Q: The target is a DUF3263 domain-containing protein from Rhodococcus: MMNSFDSAIVEFACEWLPYGTPPPEELLTQFGMTSTRYEQQLSRILDDYPSHIPLDTRRKLWLRLAERQAGLTRATASPV

The starting binder is a nanobody, numbered sequentially along its chain: EVQLVESGGGLVQAGGSLRLSCVASGIIVSNNLMAWYRQPPGNERDWVATIYQEIILYADSVKGRFTVSRDNAKNTLYLQMNSLEPEDTATYYCWDFDTAIWGQGTLVTVSS

Backbone model:
């Protein structure tokens, strides 16, 4: 069973799916987290609780995380 | 039972090309979110590419050199790897997100 913190993260992530990546300001205001920390927590929740989230929603959340991972990899590889 | 079987790995010179295959059973590759990962010797698995419906994403390190595709009639996922570099040396894995099943992997070695 997901605790209330994990449930709040998932609800927040689902609310932002139609709009793109949540703004860093919202993450700090609602959770006290950086974007990197939030993405780590969301990834952990998707791994730990797959049956608590509908499959189509899990796919969309994972794709959003993968887009961020590609961006993080590009940012690290591009600037020297 | 879900199975993913990778093949097509081998030894290739830098600048060369290989096409990897992932033959699936127990799932339909066109319906699922699927990905390629690779594990360089002595390192963690790294994400390479993802395909889901019309969406294809690549890691920046392979973008422009690698192409994911699928053949729905053969229920097979492909990774076309061009302009190979020694840094591409790894065991390559096919992964099905929907079932969390991994293939056994196929080794790619790129020599200088």
């Amino acid at each position: 069973m997901m605790n209330s913190f994990d449930s709040a993260i998932v609800e927040f992530a689902c609310e932002w799916l139609p709009y793109g990546t949540p703004p860093p300001e919202e993450l700090l205001t609602q959770f006290g987290m950086t974007s990197t920390r939030y993405e780590q927590q969301l990834s952990r929740i998707l791994d730990d609780y797959p049956s608590h989230i509908p499959l189509d929603t899990r796919r969309k959340l994972w794709l959003r995380l993968a887009e961020r991972q590609a961006g993080l990899t590009r940012a690290t590889a591009s600037p020297v | 039972e879900v199975q993913l079987v990778e093949s097509g790995g081998g030894l290739v010179q830098a600048g060369g090309s290989l096409r990897l295959s992932c033959v699936a059973s127990g799932i339909i590759v066109s319906n699922n979110l699927m990905a390629w990962y690779r594990q360089p010797p002595g390192n963690e698995r790294d994400w390479v590419a993802t395909i889901y419906q019309e969406i294809i994403l690549y890691a920046d390190s392979v973008k422009g050199r690698f192409t994911v595709s699928r053949d729905n009639a053969k229920n097979t996922l492909y990774l076309q790897m061009n302009s190979l570099e020694p840094e591409d040396t790894a065991t390559y894995y096919c992964w099905d997100f929907d079932t969390a099943i991994w293939g056994q992997g196929t080794l790619v070695t790129v020599s200088s």

Which site are we considering?

A: A mostly helical surface running from the target's L46 to L72, with a mix of hydrophobic and charged side chains. The starting nanobody, our first lead, has no reliable placement on the target. All structures and outcomes here are computed predictions that no experiment has checked.

Q: Does L57Y, in the binder's CDR2, improve complementarity with the target?

A: No, predicted binding worsens. Tyrosine adds an aromatic ring and a hydroxyl, but neither version docks convincingly, so contacts cannot explain the drop.

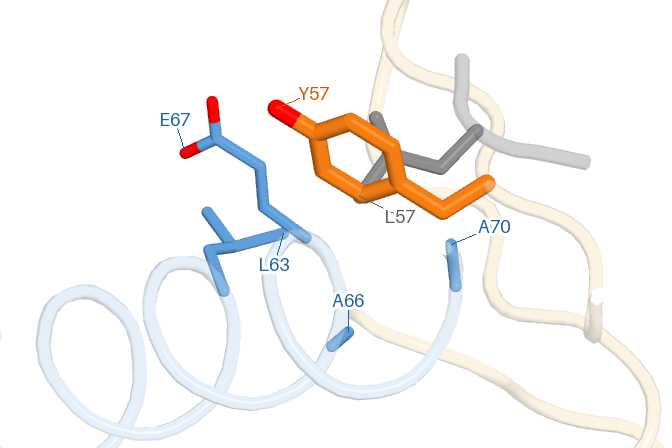
L57Y near target L63, A66, E67 and A70, with the old side chain gray, the new one orange and target residues blue. Throughout, dashed lines are the polar contacts of just the one model drawn; a bond that most other predictions lack is treated as absent in the text.

Q: True or false: F97D, in CDR3, would outperform the current lead.

A: False, it is predicted to underperform. A hydrophobic ring gives way to a small acid, and the binder's position remains uncertain.

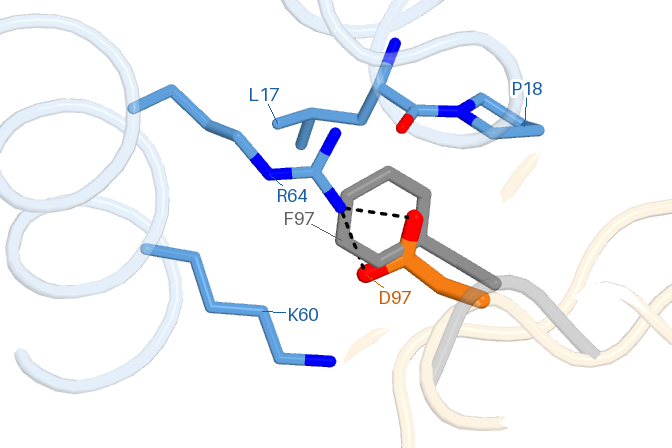
F97D in superimposed models, with target L17, P18, K60 and R64.

Q: Determine whether binding rises after T50D, in CDR2.

A: No, it falls in the model. The mutation puts a charge on a small polar position, with no dependable contacts before or after.

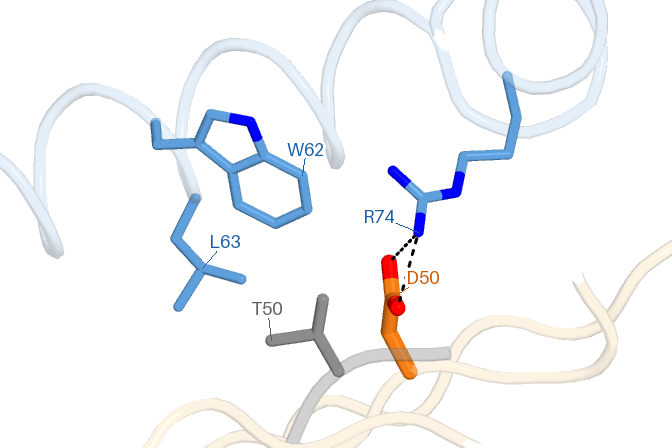
T50D with target W62, L63 and R74.

Q: Is N32R, in CDR1, an upgrade?

A: No, a predicted downgrade. Arginine is longer and positively charged, but the docking is too uncertain to say what it meets.

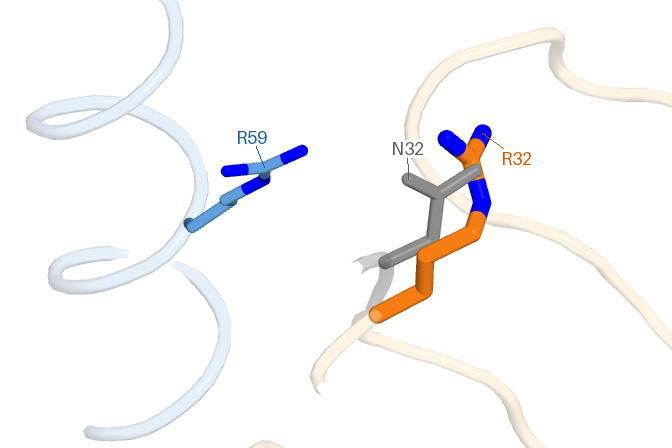
N32R with target R59.

Q: Does Y52Q, in CDR2, make a better fit?

A: No, modelled binding worsens. Glutamine can still hydrogen bond but lacks the broad aromatic face. Without a settled complex, the cause stays open.

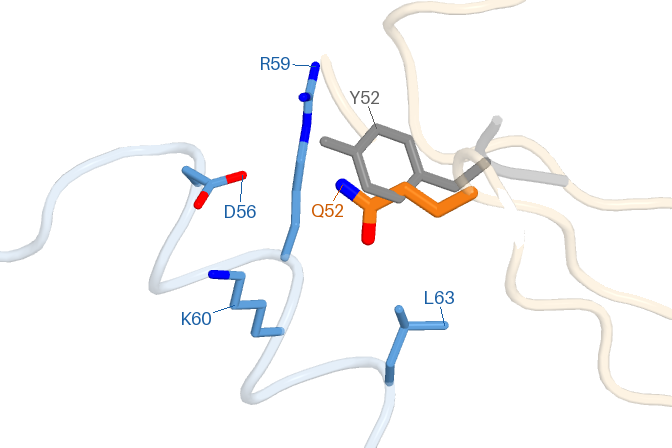
Y52Q with target D56, R59, K60 and L63.

Q: True or false: L57R would beat the current lead.

A: False, it is expected to bind less well. A flexible, positive side chain replaces the CDR2 leucine, and no clear binding arrangement emerges.

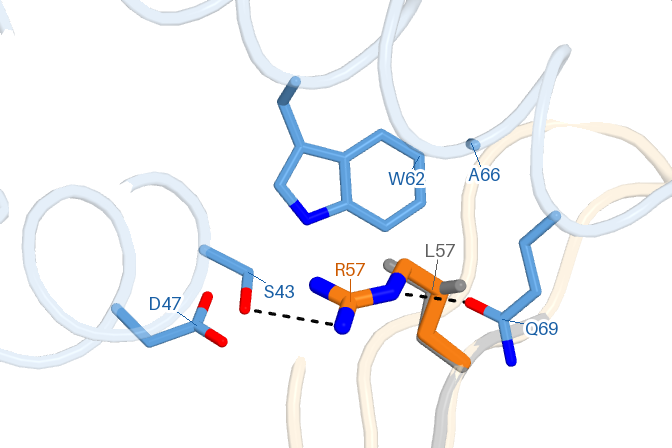
L57R in superimposed models, with target S43, D47, W62, A66 and Q69.

Q: Determine whether binding rises with L57H.

A: No, predicted binding falls. Histidine offers a compact polar ring, but there is again no trustworthy interface to interpret.

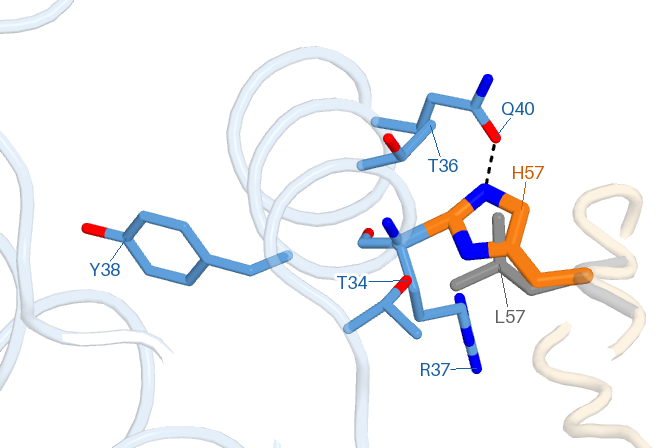
L57H in superimposed models, with target T34, T36, R37, Y38 and Q40.

Q: Is N31G, in CDR1, an upgrade?

A: No, a computed downgrade. Glycine removes the side chain and may loosen the loop, though that is only a guess for an unplaced binder.

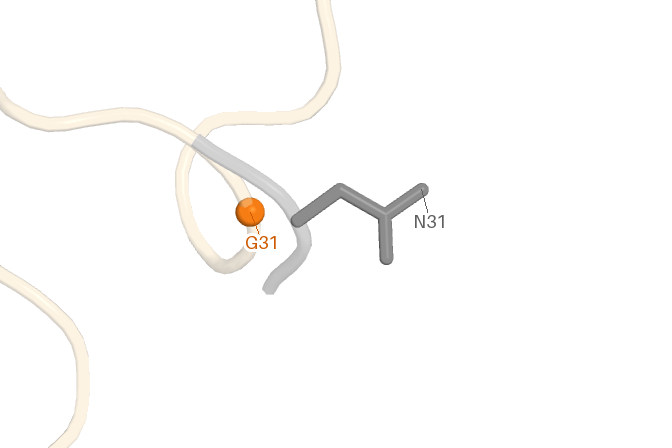
N31G, with no target residue close enough to be drawn.

Q: Does D98E, in CDR3, improve complementarity?

A: No, predicted binding worsens. The acid keeps its charge and grows by one carbon, with no reliable contacts to show why that matters. The starting sequence is still the current lead.

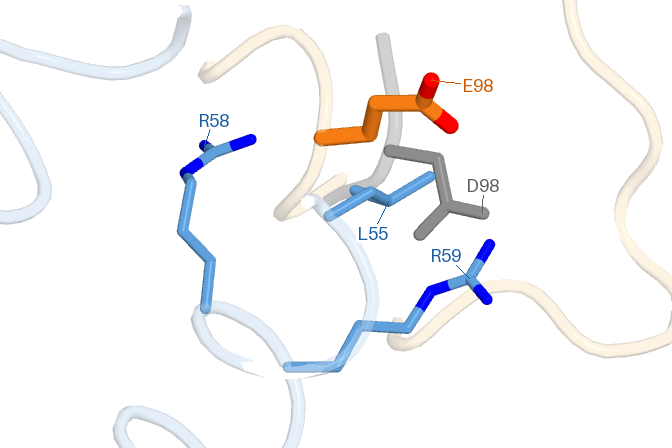
D98E with target L55, R58 and R59.

Q: True or false: W95Y, in CDR3, would outperform the current lead.

A: True, it is predicted to, and it becomes the current lead. The binder now takes a well-defined position, with Y95 hydrogen bonding to the target's D47. Tyrosine is smaller than tryptophan and carries a hydroxyl at its tip, which plausibly suits that carboxylate and helps fix the orientation.

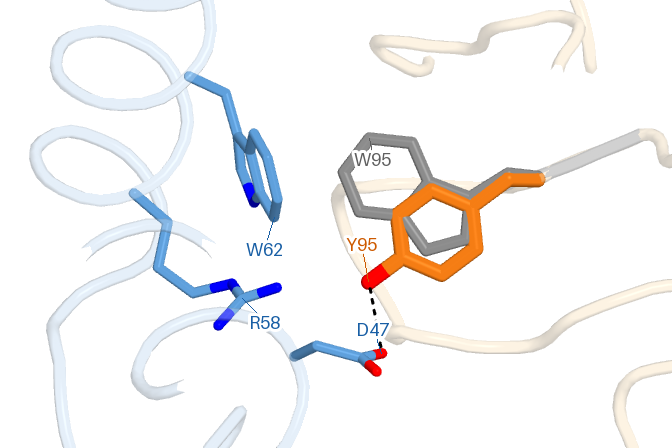
W95Y in superimposed models, with target D47, R58 and W62.

Q: Determine whether binding rises after L57Y, now with Y95 in place.

A: Yes, it rises in the prediction, and the mutation is kept. Leucine lies against the target's A66 and E67. Tyrosine keeps both contacts, reaches target L72 and hydrogen bonds to E67. The same mutation fared worse in the starting sequence, so its extra reach probably pays only once the binder is seated.

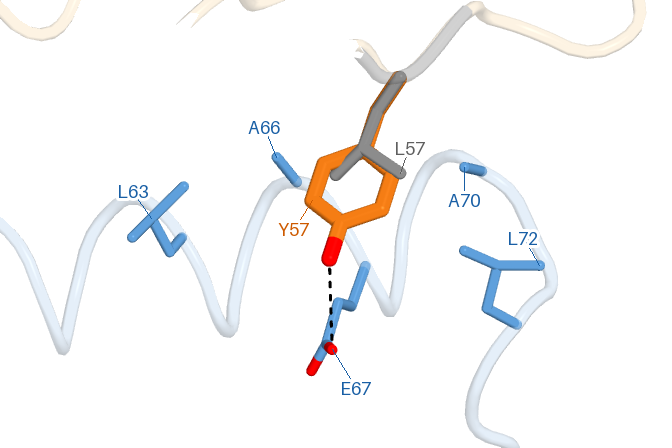
L57Y with target L63, A66, E67, A70 and L72.

Q: Is D98Q an upgrade?

A: No, a large predicted downgrade. The binder's D98 rests against target L55 and forms a salt bridge with target R59. With neutral glutamine, the model can no longer place the binder reliably, suggesting that the charge pair is an anchor.

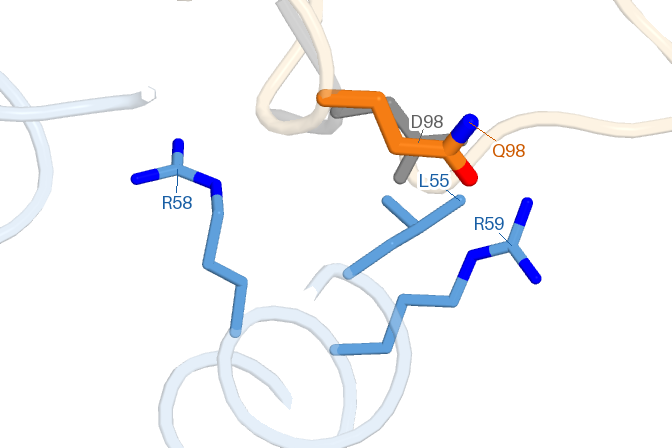
D98Q in superimposed models, with target L55, R58 and R59.

Q: Does F97L improve complementarity?

A: Yes, predicted binding improves greatly, and the current lead now carries W95Y, L57Y and F97L. Phenylalanine packs against the target's W62 and makes a backbone hydrogen bond with target R58. Leucine retains both and adds a backbone hydrogen bond with W62.

Next door, the binder's D98 gains a backbone hydrogen bond with R58 and packs against target R59, although the binder's W102 loses its hydrogen bond to target D47. The smaller hydrophobic side chain probably lets CDR3 settle closer to the helix.

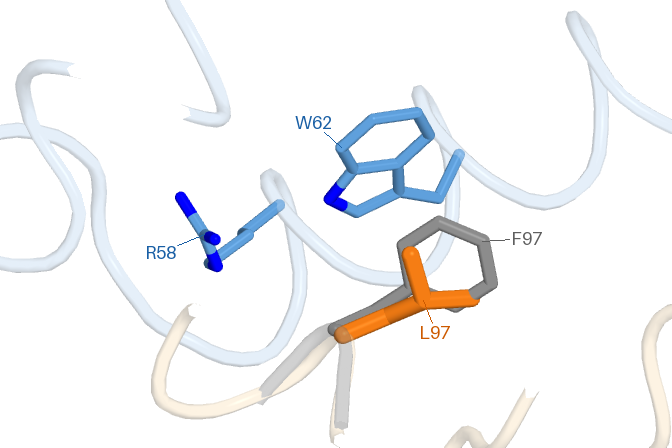
F97L with target R58 and W62.

Q: True or false: Y52F would outperform the current lead.

A: False, the two are predicted to roughly tie, so tyrosine stays. The binder's Y52 lies against target R59 and L63 and hydrogen bonds to R59. Phenylalanine keeps the packing but loses that bond, and the binder's D98 stops packing against R59. These losses cost little, so the ring seems to matter more than the hydroxyl.

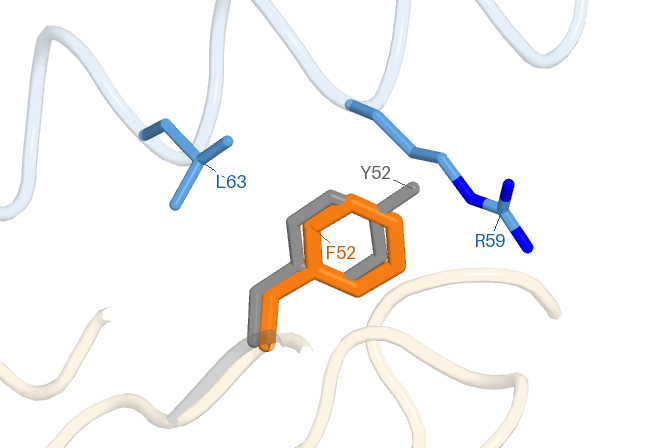
Y52F with target R59 and L63.

Q: Determine whether binding rises after Y52R.

A: No, modelled binding falls sharply. Tyrosine's contacts with target R59 and L63 give way to an uncertain placement of the whole binder. Arginine removes the ring and would bring a positive charge beside R59, so poorer packing and repulsion may both contribute.

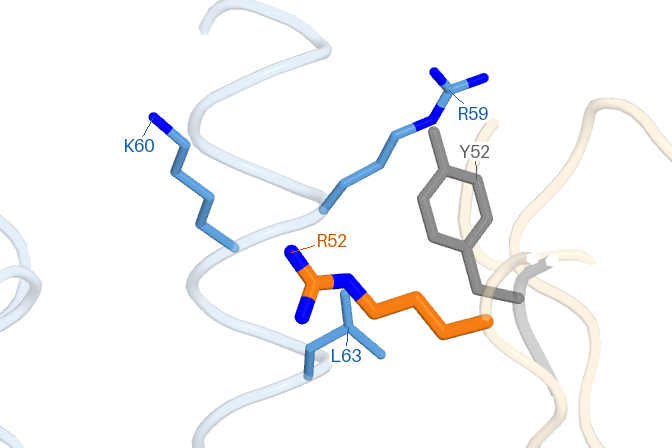
Y52R in superimposed models, with target R59, K60 and L63.

Q: Is D98S an upgrade?

A: No, a large downgrade in the prediction. In the current lead, D98 touches target L55 and R59, makes a backbone hydrogen bond with target R58 and pairs its charge with R59. Serine is shorter and uncharged, and the defined binding arrangement disappears. As with glutamine, polarity alone appears unable to replace the salt bridge.

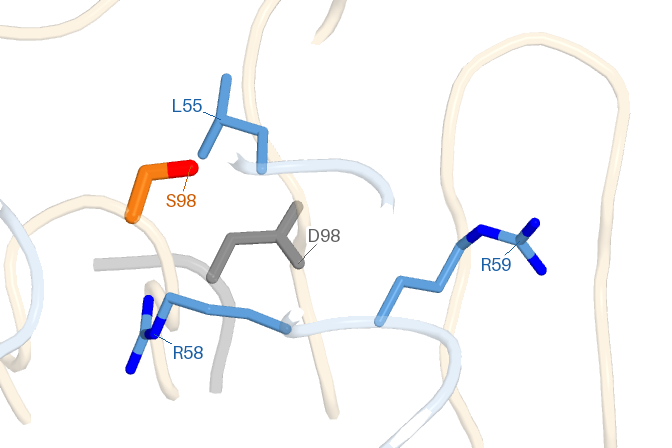
D98S with target L55, R58 and R59.

Q: Which design is best overall?

A: The one combining W95Y, L57Y and F97L, which has a confidently modelled interface and is predicted to bind far better than the start: EVQLVESGGGLVQAGGSLRLSCVASGIIVSNNLMAWYRQPPGNERDWVATIYQEIIYYADSVKGRFTVSRDNAKNTLYLQMNSLEPEDTATYYCYDLDTAIWGQGTLVTVSS

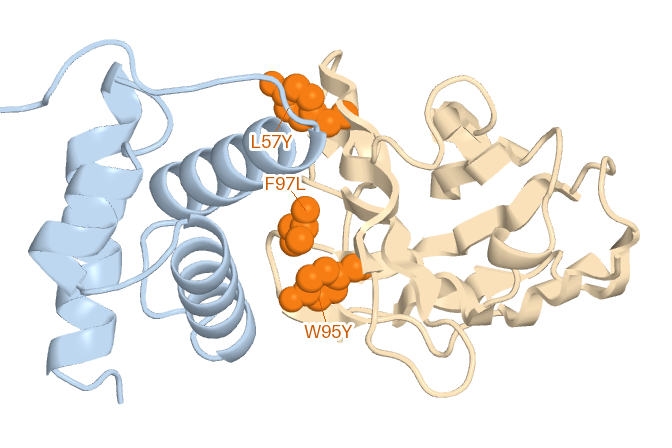
The whole final complex, with the target pale blue, the binder pale orange and side chains that differ from the start as orange spheres.

Q: What does this target want from a binder?

A: In CDR3, the predictions favor tyrosine at 95 to hydrogen bond with target D47, leucine at 97 against target W62, and aspartate at 98 to pair with target R59. Backbone hydrogen bonds with target R58 and W62 support this loop.

In CDR2, they favor an aromatic ring at 52, either tyrosine or phenylalanine, over target R59 and L63. Once the binder is seated, they also favor tyrosine at 57. In the final model it covers target A66, E67, A70 and L72, though its hydrogen bond to E67 is no longer seen.

The binder's L33 adds packing on target R59, W62 and L63, and its framework W47 lies against target A66, Q69 and A70. Neither was varied, so their preferences are unknown.

The predictions argue most strongly against neutralizing binder position 98 or putting arginine at 52, and they prefer leucine to the bulkier phenylalanine at 97. Glutamate at 98 and aspartate at 97 also fare worse, but only the undocked starting sequence supplies that evidence. As L57Y shows, such a verdict can change once the binder has a defined position.